The target was the molybdopterin synthase sulfur carrier subunit from Aquificota.

Target sequence: MVEIRYFSILRDKIGKEKEEIEFKGSISELRKFLLTKYPELKNILDSVKFAVNEEYVDDNHKVSDGDRVALIPPVSGG

Starting antibody Fv, with heavy and light chains each numbered sequentially: VH: EVQLQQSGAEVVRSGASVKLSCTASGFTLGGVIVHWVKQRPEKGLEWIGWIFGAANTLYVPKFQGKATMTADTSSNTAYLQLSSLTSEDTAVYYCNAMELDDDELYDYWGQGTLVTVSA VL: DIVMTQSQKFMSTSVGDRVSITCKASQNIRLPLAWYQQKPGQSPKLMIYSVSNKFTGVPDRFTGSGSGTDFTLTISNMQSEDLADYFCQQSRSNPYTFGAGTKLELK

A model of the two together, with the target as the first chain:
């Protein structure tokens, strides 16, 4: 199981702080997964950064069972 | 042409199992969430769960143990297996996939597969 | 489970009418509320997603509105091709659930 954590505007729009999914794949694939799940949030999801187990990662990073993935919306001045 | 093509109608005996297929043309199933939906005339639409890729699944609790969703990325096909069939399983079963491509939302439904469970 | 209630099972209407189909959720729905159209022998067809966003190709006469627990699909200037079953659906929580449907019929 992978724990997905939603912050700020994502949490507010989705209405969840977190969810658990069985997922194995890259951050690029996880972004696609979330885009098909929340198509109305495309602009936000296209711009979020991902942290896996409290470290920022790029789109090639592999996510696996037991990981905690945070979706962090961009901040101005970024 | 973009579509989801489902396997043909099934008539099966109570207690048996059946495996339904949903094949995508014009897009790759592994990149989208595939939903399975059960429809009975007097009970309406019931969501069974979703599958993403080959192994990422979520089931409605009442379908745990009843339904098994799998996918074969090489054949671009998702499967729904129903086990221990009873008359309550007689329904039309739909697959559905939604794709967001560059500001355009696409929503694809298979044509539905009728499963009839006989005594 | 979030129960989606469509209080009218049938609605009699005429071409040109303004039709409002309602849907009430048993819990607060933020964003993931959709409306589907289904005609006999066909699969469901997405009309509205995220409460009020019109799906591609859906005529301008269809609008979605509402918030919290109360949602409405409105058809202005109803046309004969709009005769169908209409279902609301929430995807906020597992299990995702549908309303029982409202069938539009000609008077």
């Amino acid at each position: 199981m992978v724990e997905i954590r939603y912050f700020s505007i994502l949490r507010d729009k989705i209405g969840k702080e977190k969810e658990e999914i069985e997922f194995k794949g890259s951050i690029s694939e996880l972004r696609k997964f979330l885009l098909t799940k929340y198509p109305e949030l495309k602009n936000i999801l296209d711009s979020v950064k991902f942290a896996v187990n409290e470290e920022y990662v790029d789109d090639n990073h592999k996510v696996s069972d037991g990981d905690r993935v945070a979706l962090i919306p961009p901040v101005s001045g970024g | 042409e973009v579509q989801l093509q489902q396997s043909g109608a099934e008539v099966v005996r109570s207690g048996a199992s059946v495996k339904l297929s949903c094949t995508a043309s014009g897009f790759t199933l592994g990149g989208v969430i595939v939903h399975w939906v059960k429809q009975r005339p007097e009970k309406g639409l019931e969501w069974i769960g979703w599958i993403f890729g080959a192994a990422n699944t979520l089931y409605v609790p009442k379908f745990q143990g009843k339904a098994t969703m799998t996918a074969d990325t090489s054949s671009n096909t998702a499967y729904l297996q129903l086990s221990s069939l009873t008359s309550e399983d007689t329904a039309v079963y739909y697959c559905n996939a939604m794709e967001l491509d560059d500001d355009e939302l696409y929503d694809y439904w298979g044509q539905g597969t009728l499963v009839t469970v006989s005594a | 489970d979030i129960v989606m209630t469509q209080s009218q099972k049938f609605m009699s209407t005429s071409v040109g009418d303004r039709v409002s189909i309602t849907c009430k959720a048993s819990q607060n729905i933020r964003l993931p509320l959709a409306w589907y159209q289904q005609k006999p022998g066909q699969s469901p067809k997405l009309m509205i997603y995220s409460v009020s966003n019109k799906f591609t190709g859906v005529p301008d006469r269809f609008t979605g509105s509402g918030s919290g627990t109360d949602f409405t699909l409105t058809i202005s200037n109803m046309q004969s091709e709009d005769l169908a079953d209409y279902f609301c659906q929430q995807s906020r929580s597992n299990p995702y659930t549908f309303g029982a449907g409202t069938k539009l019929e000609l008077k």

All structures and outcomes described here were computed, and none was measured experimentally.

## Step 1: heavy G53L/light R92F

Heavy Gly53, in CDR-H2, had no persistent target contact. Light Arg92, in CDR-L3, hydrogen-bonded to the backbone of target Gly15 and, through its own backbone, to target Lys16. Versus the starting design, the variant was probably the stronger binder, and it became the template, the design on which further changes were made. Leu53 reached target Glu29, while Phe92 lay against target Gly15 and Lys16 and kept the backbone bond. Either added nonpolar surface could have helped.

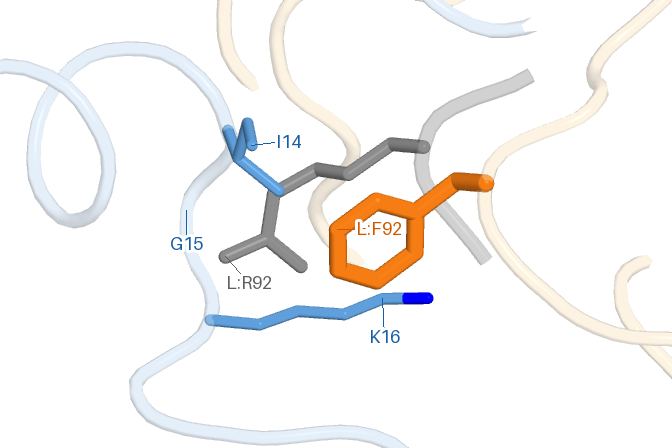
Light R92F beside target Ile14, Gly15 and Lys16, with the old side chain gray, the new one orange and target residues blue. In every panel, a dashed line is a polar contact in that particular model; a bond that most other predictions lack is treated as absent in the text.

## Step 2: heavy F52I/light Y49R

Heavy Phe52 rested against target Phe23 and Phe33, and the framework residue light Tyr49 against target Pro39. Given these changes, the model expected greatly diminished binding, and they were dropped. No reliable complex emerged. Rings suit phenylalanine and proline surfaces, so either lost aromatic may have mattered.

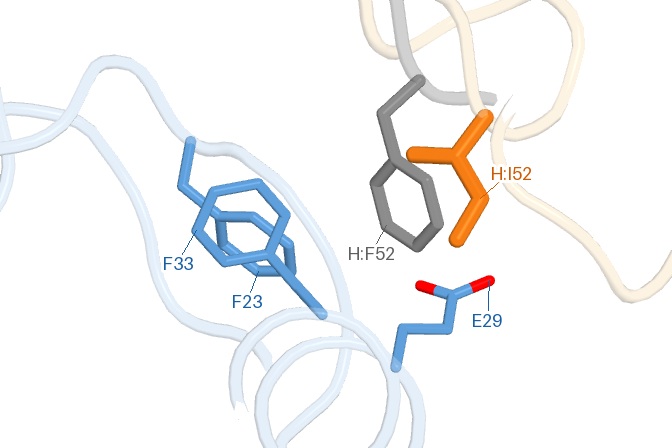
Heavy F52I with target Phe23, Glu29 and Phe33.

## Step 3: light R30A

Light Arg30, in CDR-L1, lay along target Ile14 and Gly15. The predicted affinity of the variant came out even with the template, which was retained. Ala30 only grazed target Lys13, Ile14 and Gly15, suggesting that the long side chain had contributed little.

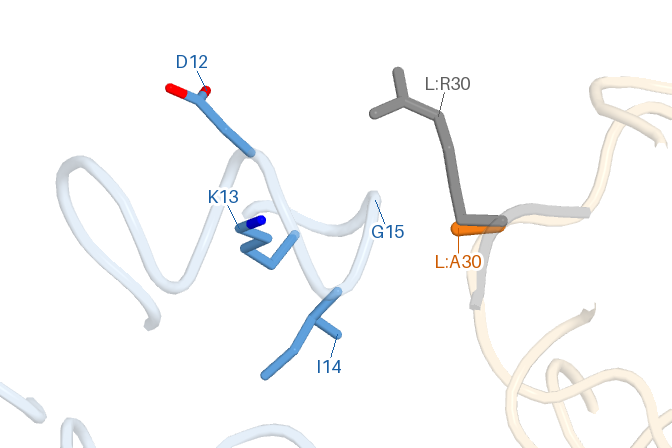
Light R30A with target Asp12, Lys13, Ile14 and Gly15.

## Step 4: heavy I33E/light R30Q

Heavy Ile33, in CDR-H1, touched target Phe33 and Thr36, and light Arg30 touched target Ile14 and Gly15. Predicted binding went down sharply, and the pair was discarded. The model found no convincing placement for the antibody. Since light position 30 had tolerated alanine, the likelier cause was a carboxylate set against the target's phenyl ring.

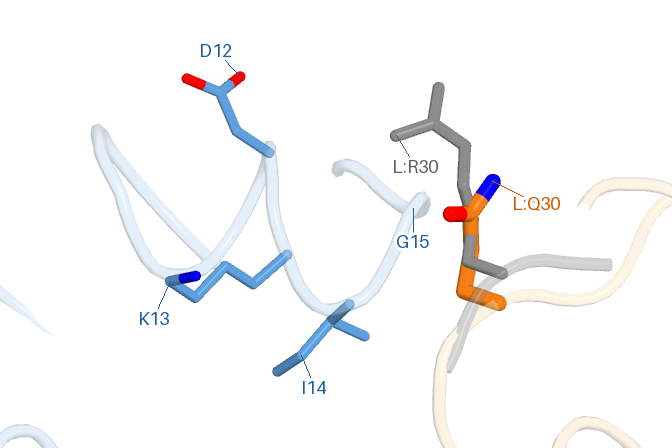
Light R30Q with target Asp12, Lys13, Ile14 and Gly15.

## Step 5: heavy L100F/light F92R

Heavy Leu100, in CDR-H3, contacted target Leu35, Pro39 and Lys42, while light Phe92 covered target Gly15 and Lys16. The variant was predicted to bind more tightly than the template and replaced it.

Phe100 kept the leucine's partners and added target Thr36, both by packing and through a backbone hydrogen bond. The restored Arg92 bonded to the backbone of target Ile14 and Gly15. Elsewhere, heavy Glu99 gained a salt bridge with target Lys32, and heavy Leu53 reached target Phe23. A better fit of the larger ring was plausible, though neither change was tested alone.

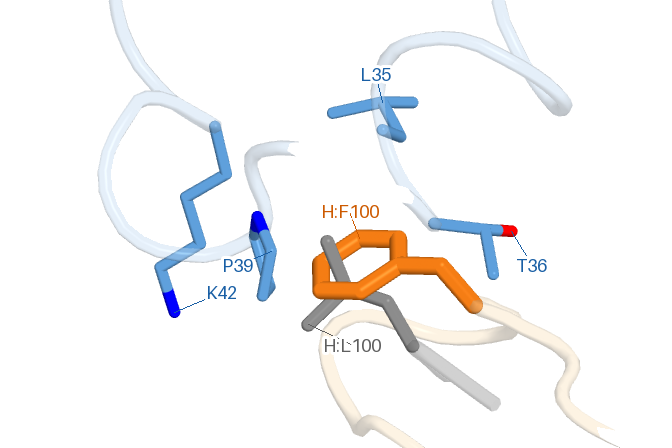
Heavy L100F with target Leu35, Thr36, Pro39 and Lys42.

## Step 6: heavy L105K

Heavy Leu105, in CDR-H3, sat against target Pro39. Versus the template, L105K was probably a much weaker binder, and leucine stayed. The bound arrangement became uncertain. Lysine presumably brought a charge that was costly to bury against a nonpolar proline ring.

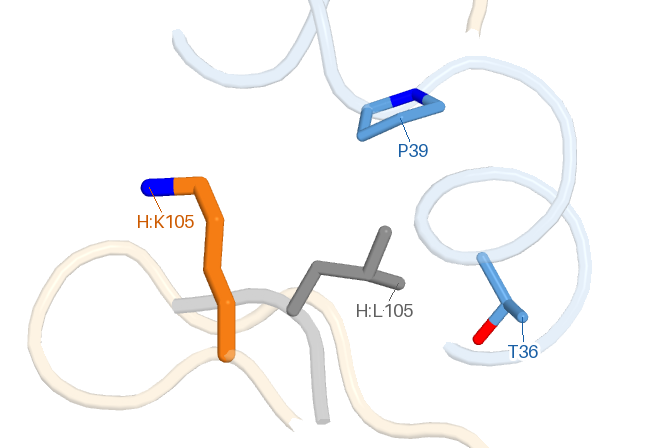
Heavy L105K with target Thr36 and Pro39.

## Step 7: light R30A/R92F

Light Arg30 now hydrogen-bonded to the backbone of target Asp12, besides touching target Ile14 and Gly15. Light Arg92 bonded to the backbone of those last two and contacted target Lys16. Given both changes, the model expected improved binding, and the variant became the template.

Ala30 made only glancing contact, and Phe92 again lay on target Gly15 and Lys16 with its backbone bond intact. The earlier neutrality of R30A pointed tentatively to the ring, which could cover the flat backbone at glycine. Removing two positive charges near target lysines may also have helped.

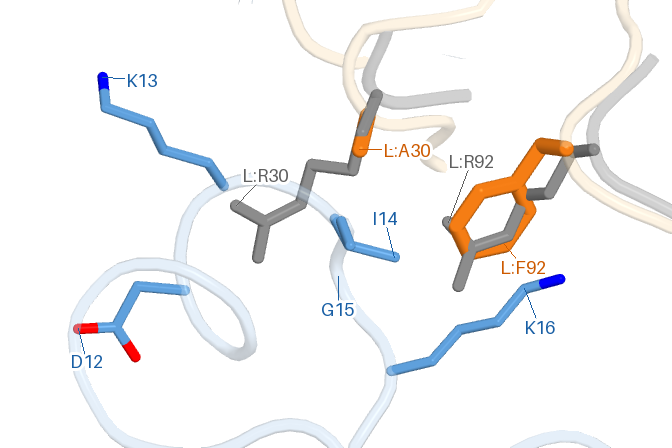
Light R30A/R92F with target Asp12 through Lys16.

## Step 8: heavy L53N/E99I

Heavy Leu53 touched target Phe23 and Glu29, and heavy Glu99 formed the salt bridge with target Lys32. The variant's predicted affinity came out far behind the template's, and it was set aside. No dependable structure of the complex resulted. The pair had removed a nonpolar contact and a charge pair together, so their shares could not be separated.

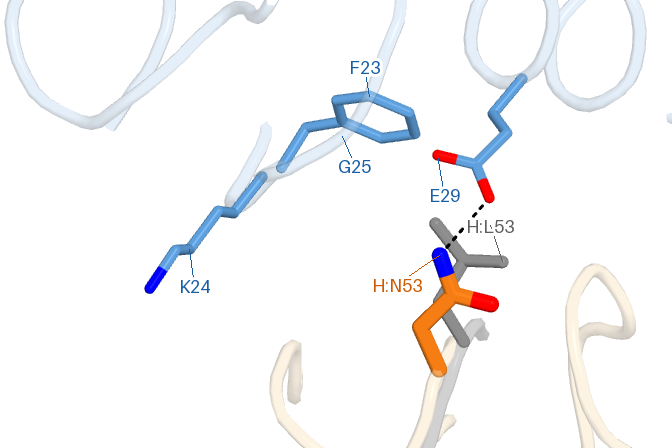
Heavy L53N with target Phe23, Lys24, Gly25 and Glu29.

## Step 9: heavy F100Y

Heavy Phe100 lay among target Leu35, Thr36, Pro39 and Lys42, with its backbone bonded to Thr36. With F100Y, computed binding fell steeply, and phenylalanine was kept.

Tyr100 hydrogen-bonded to the backbone of target Pro39 and still touched Pro39 and Lys42, but left Leu35 and Thr36. Heavy Glu99 lost its salt bridge, while heavy Asn56 gained contact with target Lys24. In this template, the hydroxyl seemed to shift the loop, gaining one bond at the expense of several interactions.

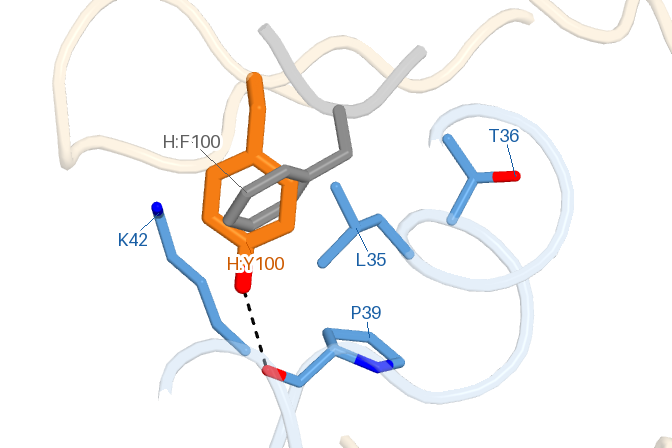
Heavy F100Y with target Leu35, Thr36, Pro39 and Lys42.

## Step 10: heavy F52Y

Heavy Phe52, in CDR-H2, contacted target Phe23 and Phe33. The F52Y variant was predicted to bind more tightly than the template and was carried forward. Tyr52 preserved both aromatic contacts, reached target Glu29 and hydrogen-bonded to its backbone. The hydroxyl apparently found a partner without pulling the ring from its place.

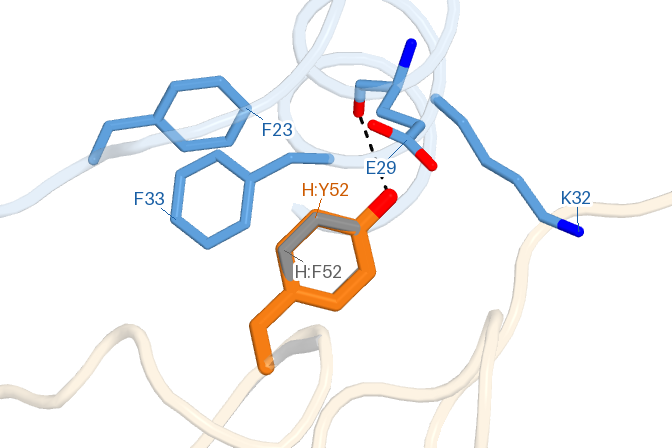
Heavy F52Y with target Phe23, Glu29, Lys32 and Phe33.

## Step 11: light S50N

Light Ser50, in CDR-L2, touched and hydrogen-bonded to target Glu40. Versus the template, S50N was probably an equally good binder, and serine remained. Asn50 bonded to the backbone of target Lys37 and Glu40, and light Leu31 gained contact with target Tyr38. One polar arrangement appeared to substitute for another without net benefit.

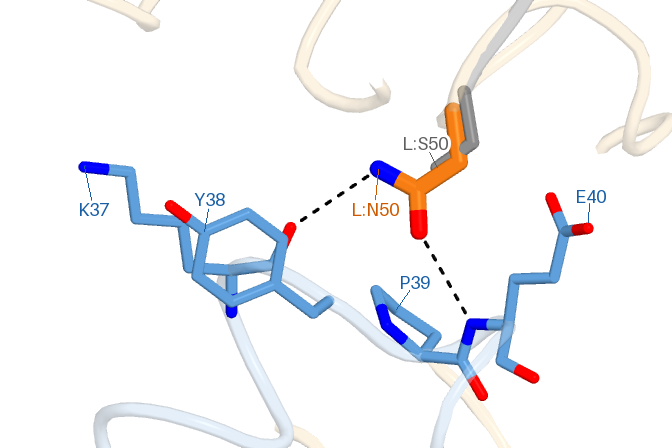
Light S50N with target Lys37, Tyr38, Pro39 and Glu40.

## Step 12: heavy M98Q/F100Y

Heavy Met98, in CDR-H3, only brushed target Thr36, while heavy Phe100 occupied its site among target Leu35, Thr36, Pro39 and Lys42. Given this pair, the model expected essentially unaltered binding, and the template stood.

Gln98 remained peripheral, and this time Tyr100 kept all the phenylalanine's contacts. Tyrosine could thus be accommodated in some settings. Whether Gln98 or the recently adopted heavy Tyr52 allowed this was not established.

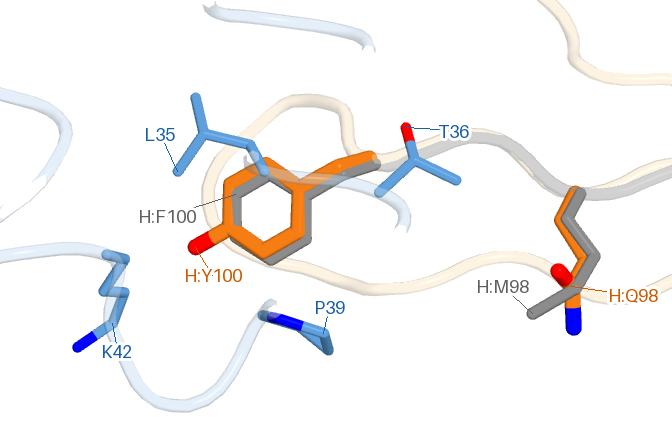
Heavy M98Q/F100Y with target Leu35, Thr36, Pro39 and Lys42.

## Step 13: heavy G31D/F100Y

Heavy Gly31, in CDR-H1, skimmed target Lys32, and heavy Phe100 held its four target partners. The predicted affinity came out well behind the template's, and neither change was kept. Asp31 formed no salt bridge with the nearby lysine. Tyr100 lost its packing against target Thr36 but kept the backbone bond. That small difference hardly explained so large a decline.

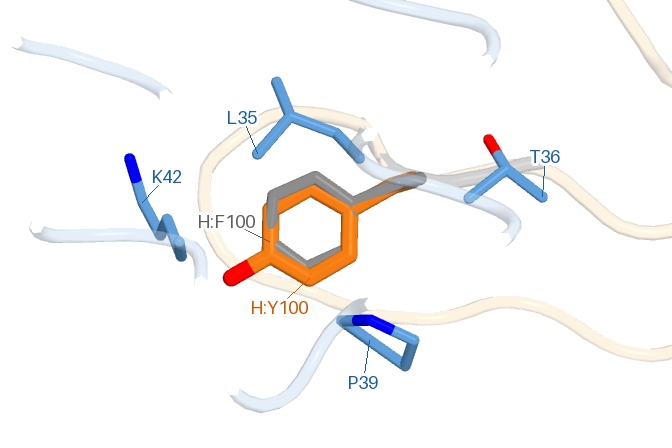
Heavy F100Y with target Leu35, Thr36, Pro39 and Lys42.

## Step 14: heavy T28I/F100Y

Heavy Thr28, in CDR-H1, made no lasting target contact, whereas heavy Phe100 sat in its usual site. Predicted binding dropped markedly, leaving the template in place.

Ile28 also stayed clear of the target, and Tyr100 retained the ring's contacts. However, packing was lost between heavy Tyr52 and target Glu29, heavy Leu53 and target Phe23, and heavy Leu105 and target Pro39. This suggested a wider loosening that could not be assigned to either change.

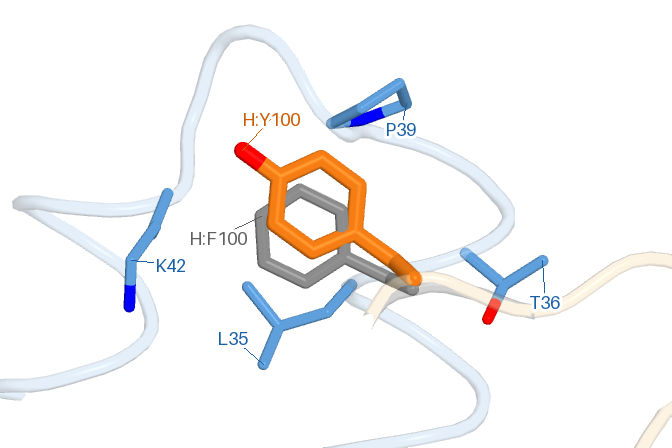
Heavy F100Y with target Leu35, Thr36, Pro39 and Lys42.

## Step 15: heavy F100Y/light L31T

Heavy Phe100 contacted target Leu35, Thr36, Pro39 and Lys42, and light Leu31, in CDR-L1, spanned target Lys13, Glu40 and Leu41. The variant was predicted to bind far less tightly than the template and was not adopted.

Tyr100 preserved the contacts at its position, but Thr31 offered only a hydrogen bond to target Glu40. That bond was probably a poor exchange for leucine's broad packing, although the tyrosine may have shared in the cost.

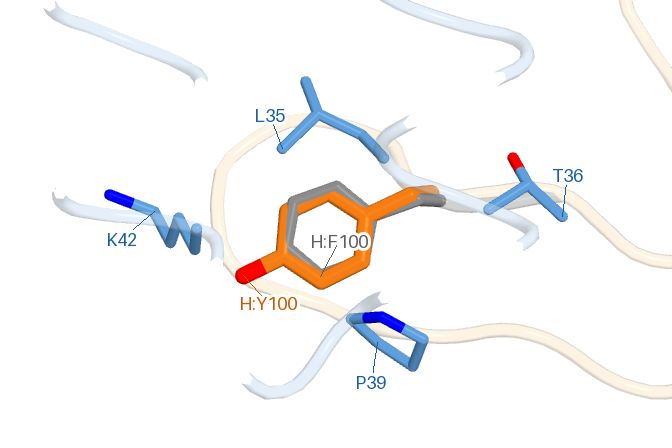
Heavy F100Y with target Leu35, Thr36, Pro39 and Lys42.

## Step 16: heavy F100Y/light F55Y

Heavy Phe100 had the same four partners, while light Phe55, in CDR-L2, had no regular contact with the target. Versus the template, the variant was probably much the weaker binder, and it was dropped.

Tyr55 made no contact either. Tyr100 moved as in step 9, bonding to the backbone of target Pro39 and leaving Leu35 and Thr36. Heavy Glu99 again lost its salt bridge, and heavy Ile33 lost target Thr36. The recurrence suggested that this alternative placement of tyrosine was unfavorable.

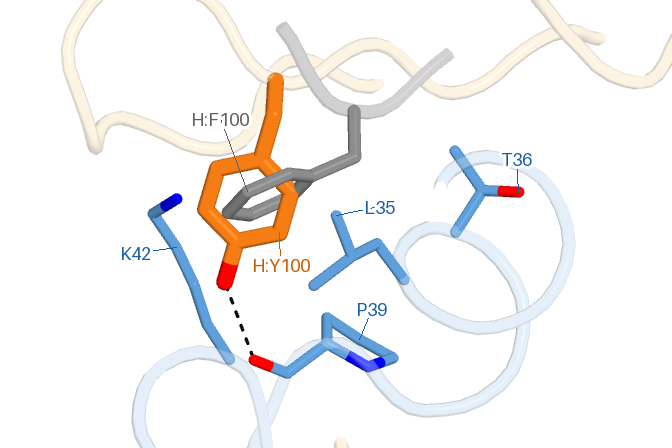
Heavy F100Y with target Leu35, Thr36, Pro39 and Lys42.

## Step 17: heavy G31D/Y52F

Heavy Gly31 lay at the fringe of target Lys32. Heavy Tyr52 contacted target Phe23, Glu29 and Phe33 and bonded to the Glu29 backbone. Given both changes, the model expected severely diminished binding, and the template was retained.

Phe52 kept only the aromatic partners, Asp31 remained marginal, and heavy Leu105 lost target Pro39. Undoing step 10 probably accounted for part of the loss, and aspartate may have added to it.

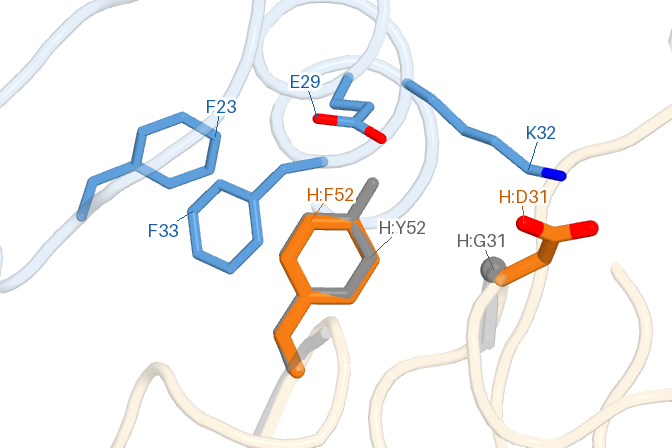
Heavy G31D/Y52F with target Phe23, Glu29, Lys32 and Phe33.

## Step 18: heavy Y52F/E99I

Heavy Tyr52 engaged target Phe23, Glu29 and Phe33, and heavy Glu99 paired with target Lys32. The variant's predicted affinity came out far behind, and the pair was discarded. Phe52 again lost target Glu29, while Ile99 merely grazed target Thr36. Giving up both a hydrogen bond and a salt bridge, with almost no new packing, was the likely reason.

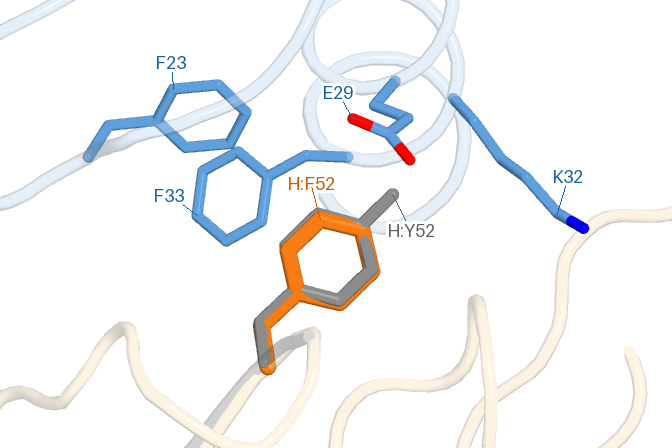
Heavy Y52F with target Phe23, Glu29, Lys32 and Phe33.

## The resulting design and the target's preferences

The best design was the template from step 10, carrying heavy F52Y/G53L/L100F and light R30A/R92F. It was predicted to bind far better than the starting antibody, with a confidently modelled interface.

Final sequence: VH: EVQLQQSGAEVVRSGASVKLSCTASGFTLGGVIVHWVKQRPEKGLEWIGWIYLAANTLYVPKFQGKATMTADTSSNTAYLQLSSLTSEDTAVYYCNAMEFDDDELYDYWGQGTLVTVSA VL: DIVMTQSQKFMSTSVGDRVSITCKASQNIALPLAWYQQKPGQSPKLMIYSVSNKFTGVPDRFTGSGSGTDFTLTISNMQSEDLADYFCQQSFSNPYTFGAGTKLELK

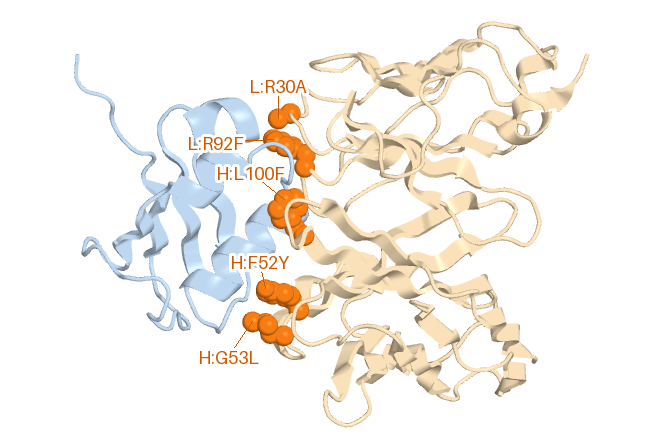
The whole final complex, with the target pale blue, the binder pale orange and side chains that differ from the start as orange spheres.

The predictions favored nonpolar coverage of three target regions. Around target Phe23 and Phe33 lay heavy Ile33, Trp50, Tyr52 and Leu53, with tyrosine preferred to phenylalanine at heavy 52, probably for its bond to the target Glu29 backbone. Around target Pro39 lay heavy Phe100, heavy Leu105 and light Tyr49. Along target Lys13 to Lys16, the favored residues were light Leu31 and Phe92, while alanine sufficed at light 30.

Polar partners completed the modelled interface. Heavy Glu99 and Asp103 paired with target Lys32 and Lys42, respectively, although Asp103 also lay near the like charge of target Asp46. Light Ser91 and Tyr96 bonded to target Lys37, and heavy Asn56 to the target Lys24 backbone. At light 50, either serine or asparagine served target Glu40.

The predictions argued most directly against lysine at heavy 105 and against tyrosine at heavy 100, which at best broke even. Evidence from paired changes also discouraged charges at heavy 31, heavy 33 and light 49, polar residues at heavy 53 and light 31, and loss of the heavy 52 ring or the heavy 99 carboxylate. A new hydrogen bond was favored only where the existing packing survived.